The target was chorismate mutase from Candidatus Roizmanbacteria.

Target sequence: MNQLTSYREEIDNIDRRLIQLLAKRFQIVKKVGVLKKQLGFPPLDKKRWKQVVADRLIIGNQVSLPAKFIMAIYDLIHKLALQIEKQP

Starting binder sequence: MSLSREEVKEMLKEAKEIIKELKEKEIFSDWGKLYDLAEKLEKDADDDEKFENAEEYAVSILEVVKSPQ

Co-folded model of the target and the binder:
């Protein structure tokens, strides 16, 4: 019972860090969106996004994460990033 | 039904050909690393213990490299 509680606390702490890192990522995405508007660039860069997902598949394999999970997570991240970049 | 070993290997061979084209056209250091991963996964496809991972990664790698630029 104490060991189960300890593992749950470890997971809770990791999840808190994960949420904070995602928030920081999207703060940077917002800055990228502002810069793209100033330079007249469109939000979507398909070439860059392909490279991002390719890199994350390499990392995911190294740490034994399923490829489908990497694809699904980065699909959700991409959708939110595009929404943020499109904001006036 | 899951893909056969031969189907997984063919997917990885196709992915490797596309990666070679990408590597020639783009300055992105990870195309070479992705190629090496695909090559390793081809060998893994013959290993019963590693086949599920090889199949899953083959599908995703091919999807990524085939996506439009």
């Amino acid at each position: 019972m104490n060991q189960l509680t300890s593992y749950r606390e470890e997971i809770d702490n990791i999840d808190r860090r994960l949420i904070q890192l995602l928030a920081k990522r999207f703060q940077i995405v917002k800055k990228v969106g502002v810069l793209k508007k100033q330079l007249g660039f469109p939000p979507l860069d398909k070439k860059r996004w392909k490279q991002v997902v390719a890199d994350r598949l390499i990392i995911g394999n190294q740490v034994s994460l399923p490829a489908k999970f990497i694809m699904a997570i980065y699909d959700l991240i991409h959708k939110l990033a595009l929404q943020i970049e499109k904001q006036p | 039904m899951s893909l056969s070993r031969e189907e997984v290997k063919e997917m990885l061979k196709e992915a490797k050909e596309i990666i070679k084209e990408l590597k020639e056209k783009e300055i992105f250091s990870d195309w070479g690393k992705l190629y090496d991963l695909a090559e390793k996964l081809e060998k893994d496809a013959d290993d019963d213990e590693k086949f599920e991972n090889a199949e899953e990664y083959a599908v995703s790698i091919l999807e990524v490299v085939k996506s439009p630029q």

All structures and binding effects described here were inferred by computation, not observed in experiments.

E63L: predicted binding held steady versus the running best, initially the starting design. On the binder's third helix, E63 had rested against target M71, whereas leucine made no lasting contact with the target. That contact therefore seemed to contribute little, and the swap was not kept.

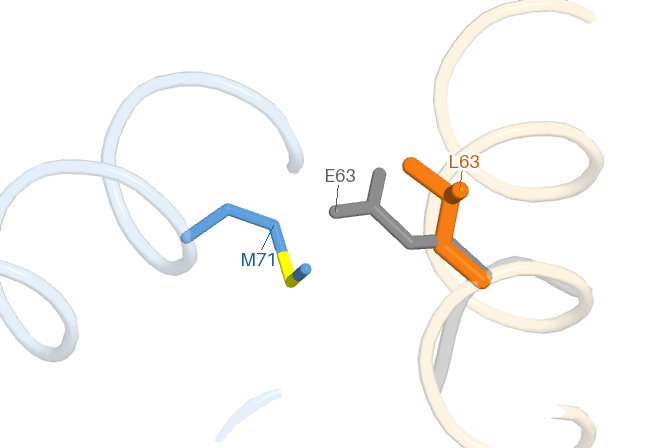
E63L beside target M71, with the old side chain in gray, the new one in orange and target residues in blue. Dashes in these pictures mark polar contacts in a single prediction; the description keeps to bonds found in a majority of the models.

In simulations of the complex, the E56D variant was predicted to bind more favorably than the running best. Binder E56, also on the third helix, had lain against target P66, A67 and K68 and hydrogen-bonded to the backbone of A67. Aspartate gave up the packing on P66 and K68 but bonded to the backbones of both A67 and K68, while binder S60 gained contact with A67. These target residues begin a helix, where exposed backbone NH groups probably suited the shorter acidic side chain. This design became the running best.

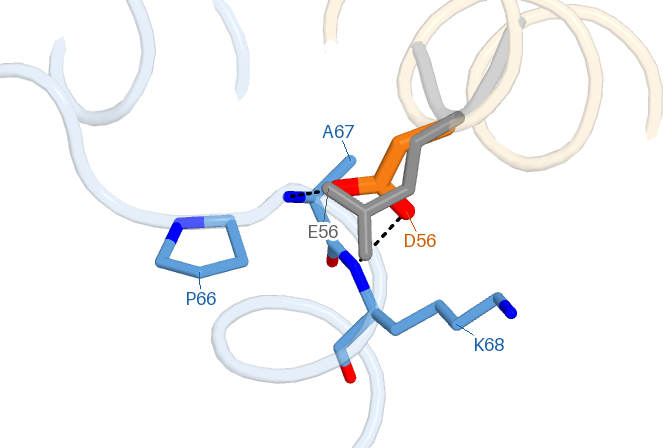
E56D with target P66, A67 and K68.

The complex formed by the target and the binder bearing Y57I was likely looser than with the running best. From the third helix, binder Y57 had spanned target L57, N61, P66 and A67 and hydrogen-bonded to the backbones of N61 and L65. Isoleucine touched only N61 and A67, apparently lacking both the reach and the polar tip that this site rewarded. Tyrosine was retained.

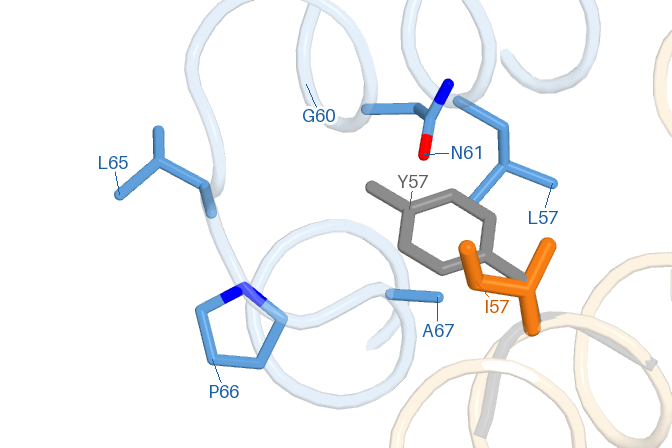
Y57I with target L57, G60, N61, L65, P66 and A67.

D56Y: predicted binding deteriorated sharply versus the running best. The binder could no longer be placed reliably on the target, so the new contacts were unknown. A bulky ring was presumably a poor substitute for the small carboxylate that had engaged the backbone of target A67 and K68. Aspartate stayed.

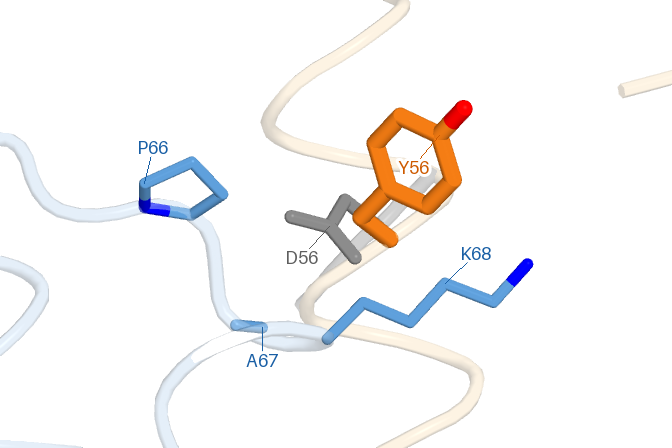
D56Y with target P66, A67 and K68.

In simulations, the E26N variant was predicted to bind far less favorably than the running best. E26, in a binder loop, had leaned on target K47 and hydrogen-bonded to Q51. The asparagine design yielded no dependable binding geometry and was dropped. Being shorter and neutral, asparagine may have fallen short of Q51 and forfeited an attraction to the lysine.

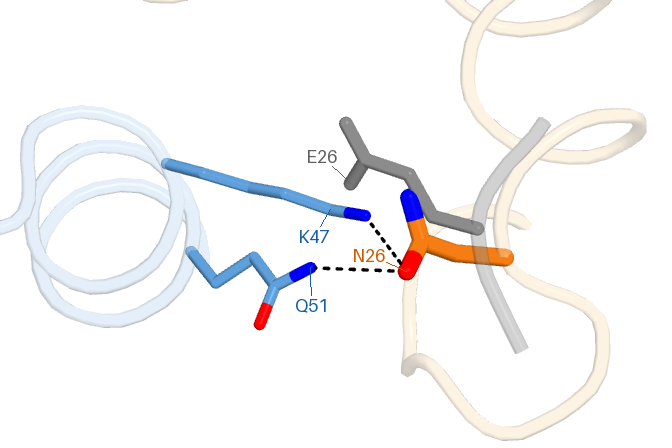
E26N with target K47 and Q51.

The complex with the binder bearing E26R was likely much looser than with the running best. Its arrangement was again uncertain. Arginine had ample length but would have brought a positive charge near target K47. Together with the asparagine result, this suggested that the loop position needed glutamate's combination of reach and negative charge, and E26 was kept.

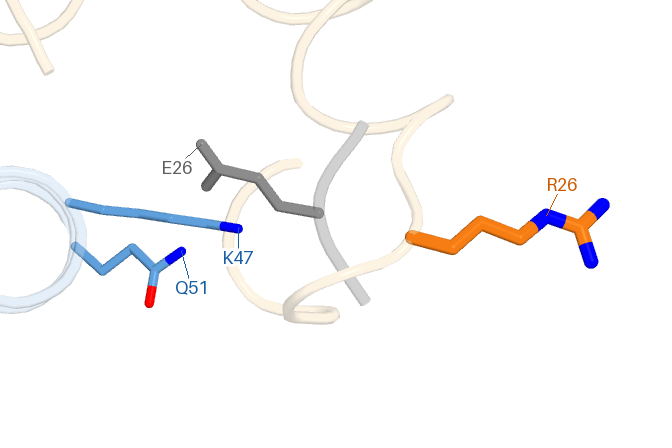
E26R with target K47 and Q51.

Q69N: predicted binding improved over the running best. At the binder's C-terminus, glutamine had only grazed target K46 and K50, whereas asparagine formed a hydrogen bond to K50. The side chains share an amide group, so the shorter one plausibly positioned the residue better against the lysine. The new running best carried E56D+Q69N.

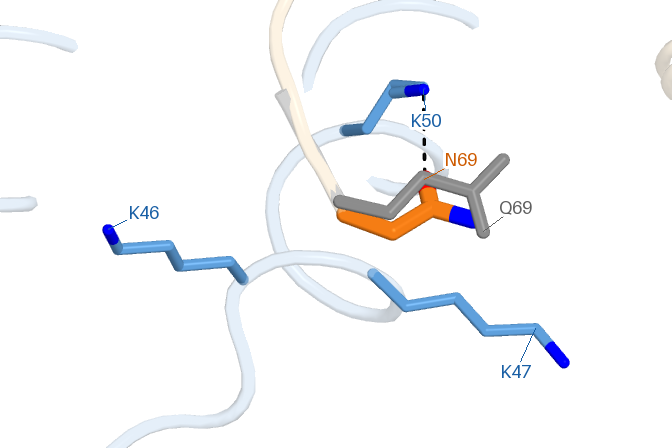
Q69N with target K46, K47 and K50.

The V64W variant was computed to bind much less favorably than the running best. Binder V64, on the third helix, had nestled against a nonpolar patch made of target V53, A54, L57 and M71. With tryptophan, no trustworthy complex emerged. Although also hydrophobic, its large ring system probably did not fit where valine had and may have held the helices apart. The swap was discarded.

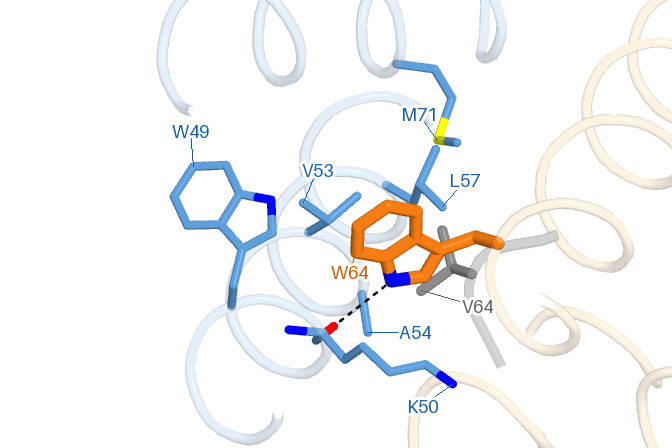
V64W with target W49, K50, V53, A54, L57 and M71.

The complex with the binder bearing Y57S was likely looser than with the running best. Serine merely brushed target A67, losing the tyrosine's broad packing and backbone hydrogen bonds. Nearby, binder D56 shifted its packing from target A67 to K68, and binder S60 lost contact with target L57. A hydroxyl on so short a side chain apparently could not stand in for tyrosine, which was retained.

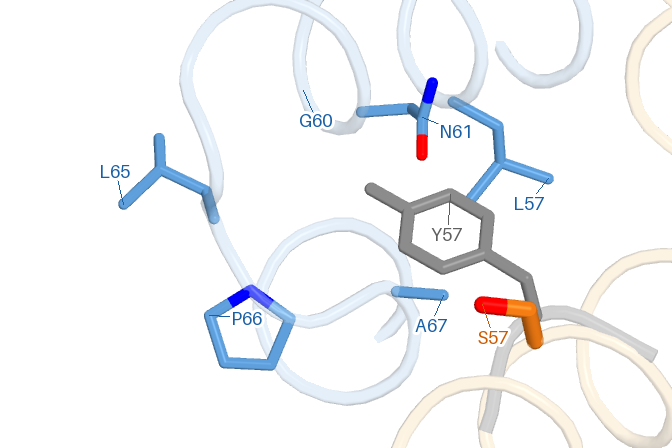
Y57S with target L57, G60, N61, L65, P66 and A67.

Y57F: predicted binding deteriorated versus the running best. Phenylalanine preserved the packing against target L57, N61, P66 and A67, but the hydrogen bonds to the backbones of N61 and L65 disappeared. Because only the hydroxyl had been removed, this design suggested that those bonds mattered in their own right. It was not carried forward.

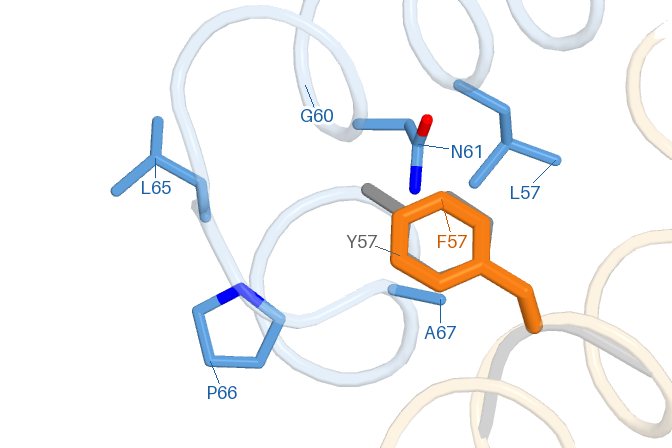
Y57F with target L57, G60, N61, L65, P66 and A67.

In simulations, the Y57I variant, now built on E56D+Q69N, was predicted to bind far less favorably than the running best. As before, isoleucine reached only target N61 and A67 and made none of tyrosine's hydrogen bonds. The contacts did not explain why the penalty was larger in this background. Y57 again stayed.

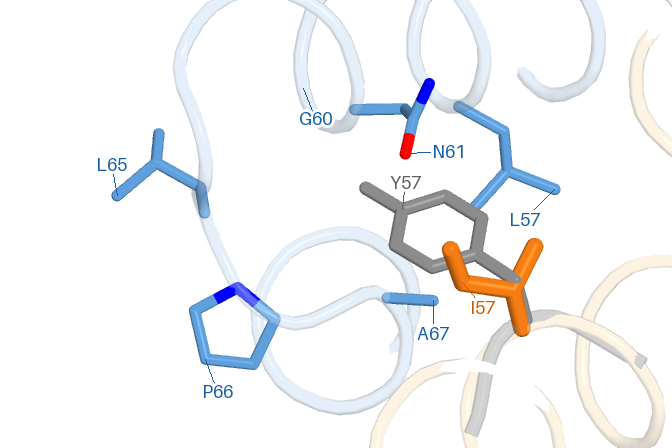
Y57I with target L57, G60, N61, L65, P66 and A67.

The complex with the binder bearing D30F was likely much looser than with the running best. D30, on the binder's second helix, had pressed against target D55 and I58, which put like charges close together. Phenylalanine removed that charge, yet the design had no well-defined position on the target and was set aside. The ring may have been too large for the space between the helices.

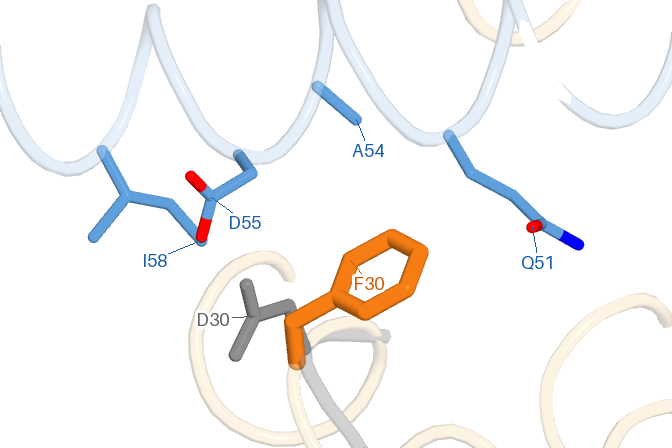
D30F with target Q51, A54, D55 and I58.

D30P: predicted binding deteriorated markedly versus the running best. Proline likewise removed the charge beside target D55, and likewise left the binder's placement unresolved. Its rigid ring and missing backbone NH may have distorted this part of the second helix or crowded the target. The swap was not adopted.

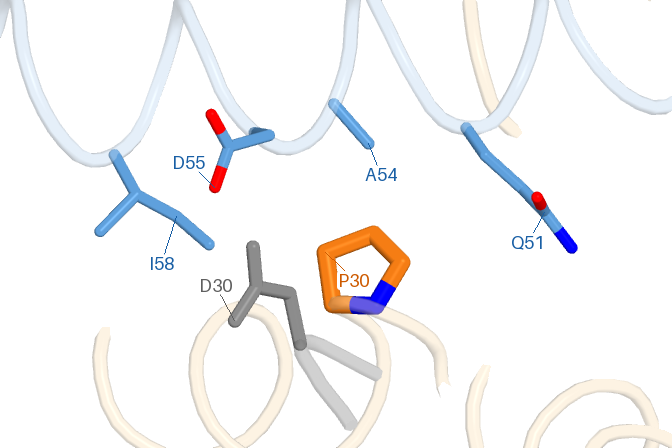
D30P with target Q51, A54, D55 and I58.

From simulations, the D56S variant was expected to bind less favorably than the running best. Serine made only glancing contact with target A67 and K68, without aspartate's hydrogen bonds to their backbone. Small size and polarity were apparently insufficient, which pointed to the carboxylate as the useful feature. D56 was kept.

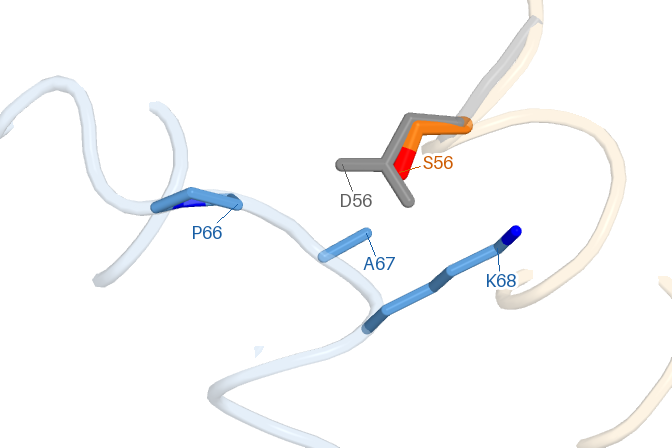
D56S with target P66, A67 and K68.

The complex with the binder bearing D56V was likely far looser than with the running best. No credible docked arrangement was obtained, and the design was dropped. Valine's nonpolar side chain could not accept hydrogen bonds from the backbone of target A67 and K68, consistent with a preference for a short acid at this position.

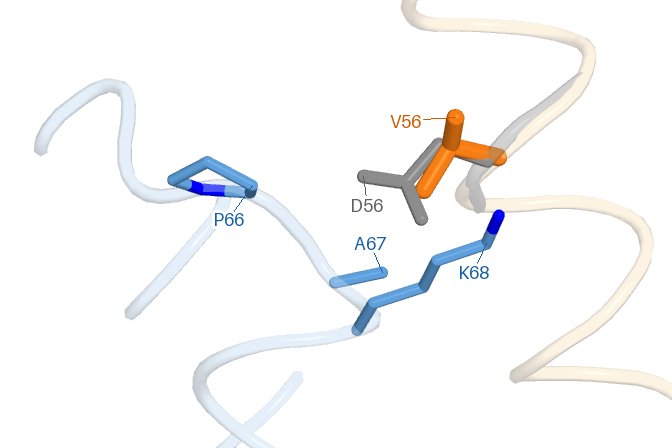
D56V with target P66, A67 and K68.

D30G: predicted binding improved greatly over the running best. Glycine eliminated the negative charge beside target D55 and only skimmed I58, while the neighboring binder residue W31 gained contact with target Q51. Since phenylalanine and proline had also removed the charge and fared poorly, relief of repulsion was unlikely to be the whole explanation. Glycine probably also provided the room or backbone freedom for the second helix to settle against the target. The running best became D30G+E56D+Q69N.

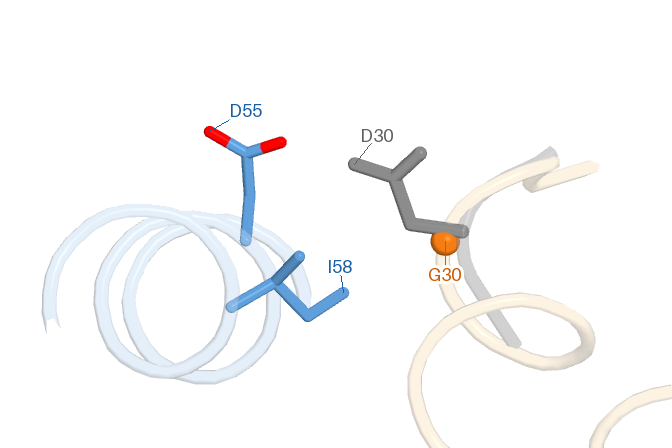
D30G with target D55 and I58.

In simulations, the S67E variant was predicted to bind about as favorably as the running best. Binder residue 67, in the tail after the third helix, hydrogen-bonded to target K50 through its own backbone, and glutamate preserved that bond. This probably explained the tolerance for a different side chain. Binder N69 gained contact with target K47, with no evident net benefit, and serine was kept.

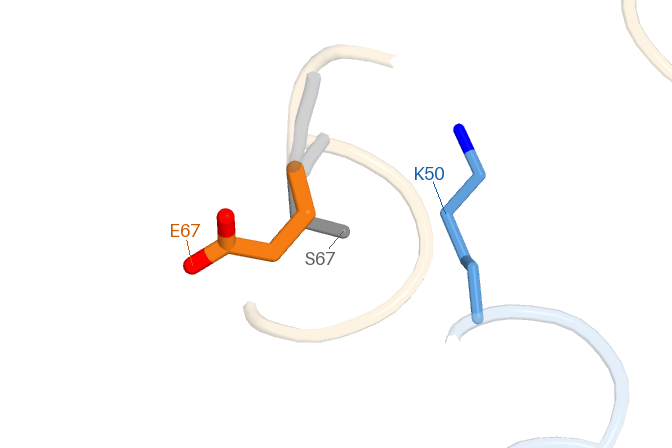
S67E with target K50.

The complex with the binder bearing W31Y was likely looser than with the running best. On the second helix, binder W31 had covered target K50, Q51 and A54, whereas tyrosine touched them only lightly. The smaller ring seemed unable to match the broad face of the indole, and a new contact between binder N69 and target K47 did not make up the difference. Tryptophan was retained.

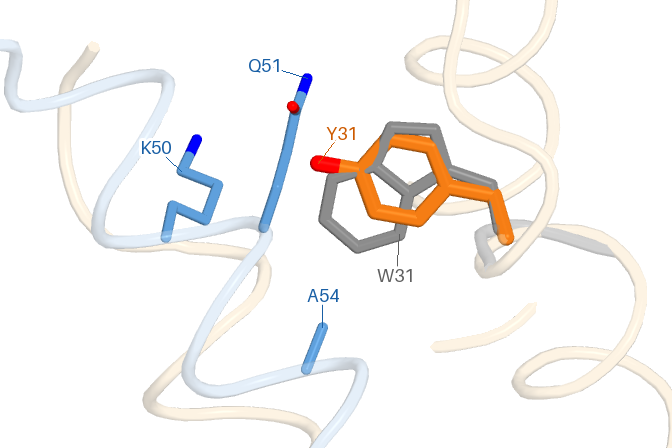
W31Y with target K50, Q51 and A54.

The best design overall carried D30G+E56D+Q69N. It was predicted to bind far better than the starting design, and its interface was modelled with confidence.

Final binder sequence: MSLSREEVKEMLKEAKEIIKELKEKEIFSGWGKLYDLAEKLEKDADDDEKFENAEDYAVSILEVVKSPN

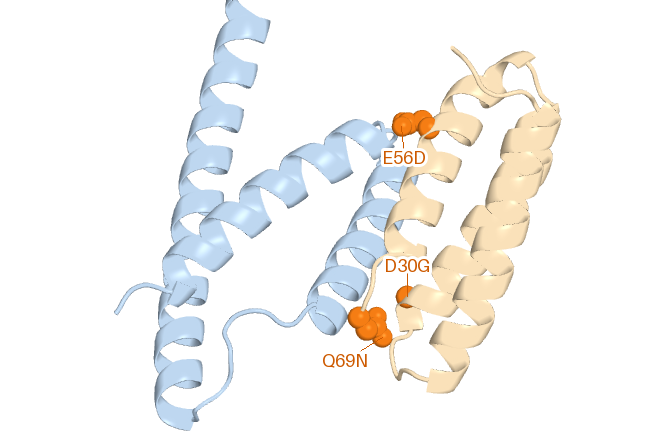
The whole final complex, with the target in pale blue, the binder in pale orange and the side chains that differ from the start as orange spheres.

Taken together, the predictions favored a binder that engaged the target's backbone from N61 to K68 and fitted closely against the helix leading up to it. Binder position 56 was best served by aspartate, bonded to the backbone of target A67 and K68. Position 57 favored tyrosine, with its ring for packing and its hydroxyl for the backbone of target N61 and L65. Compact, nonpolar valine suited position 64, facing target V53, A54, L57 and M71, while position 31 favored the breadth of tryptophan over target K50, Q51 and A54.

Elsewhere, the predictions favored glycine at binder position 30 near target D55, glutamate at 26 beside target K47 and Q51, and asparagine at 69 for a hydrogen bond to target K50. Binder positions 63 and 67 each tolerated the swap tried. Binder F28, K33, L34, L37 and S60 also touched the target but were never varied, so their preferences remained unknown. The predictions argued against bulky rings at binder positions 30, 56 and 64, aspartate or proline at 30, a shorter neutral or a positive residue at 26, loss of the carboxylate at 56, and trimming the aromatic side chains at 31 and 57.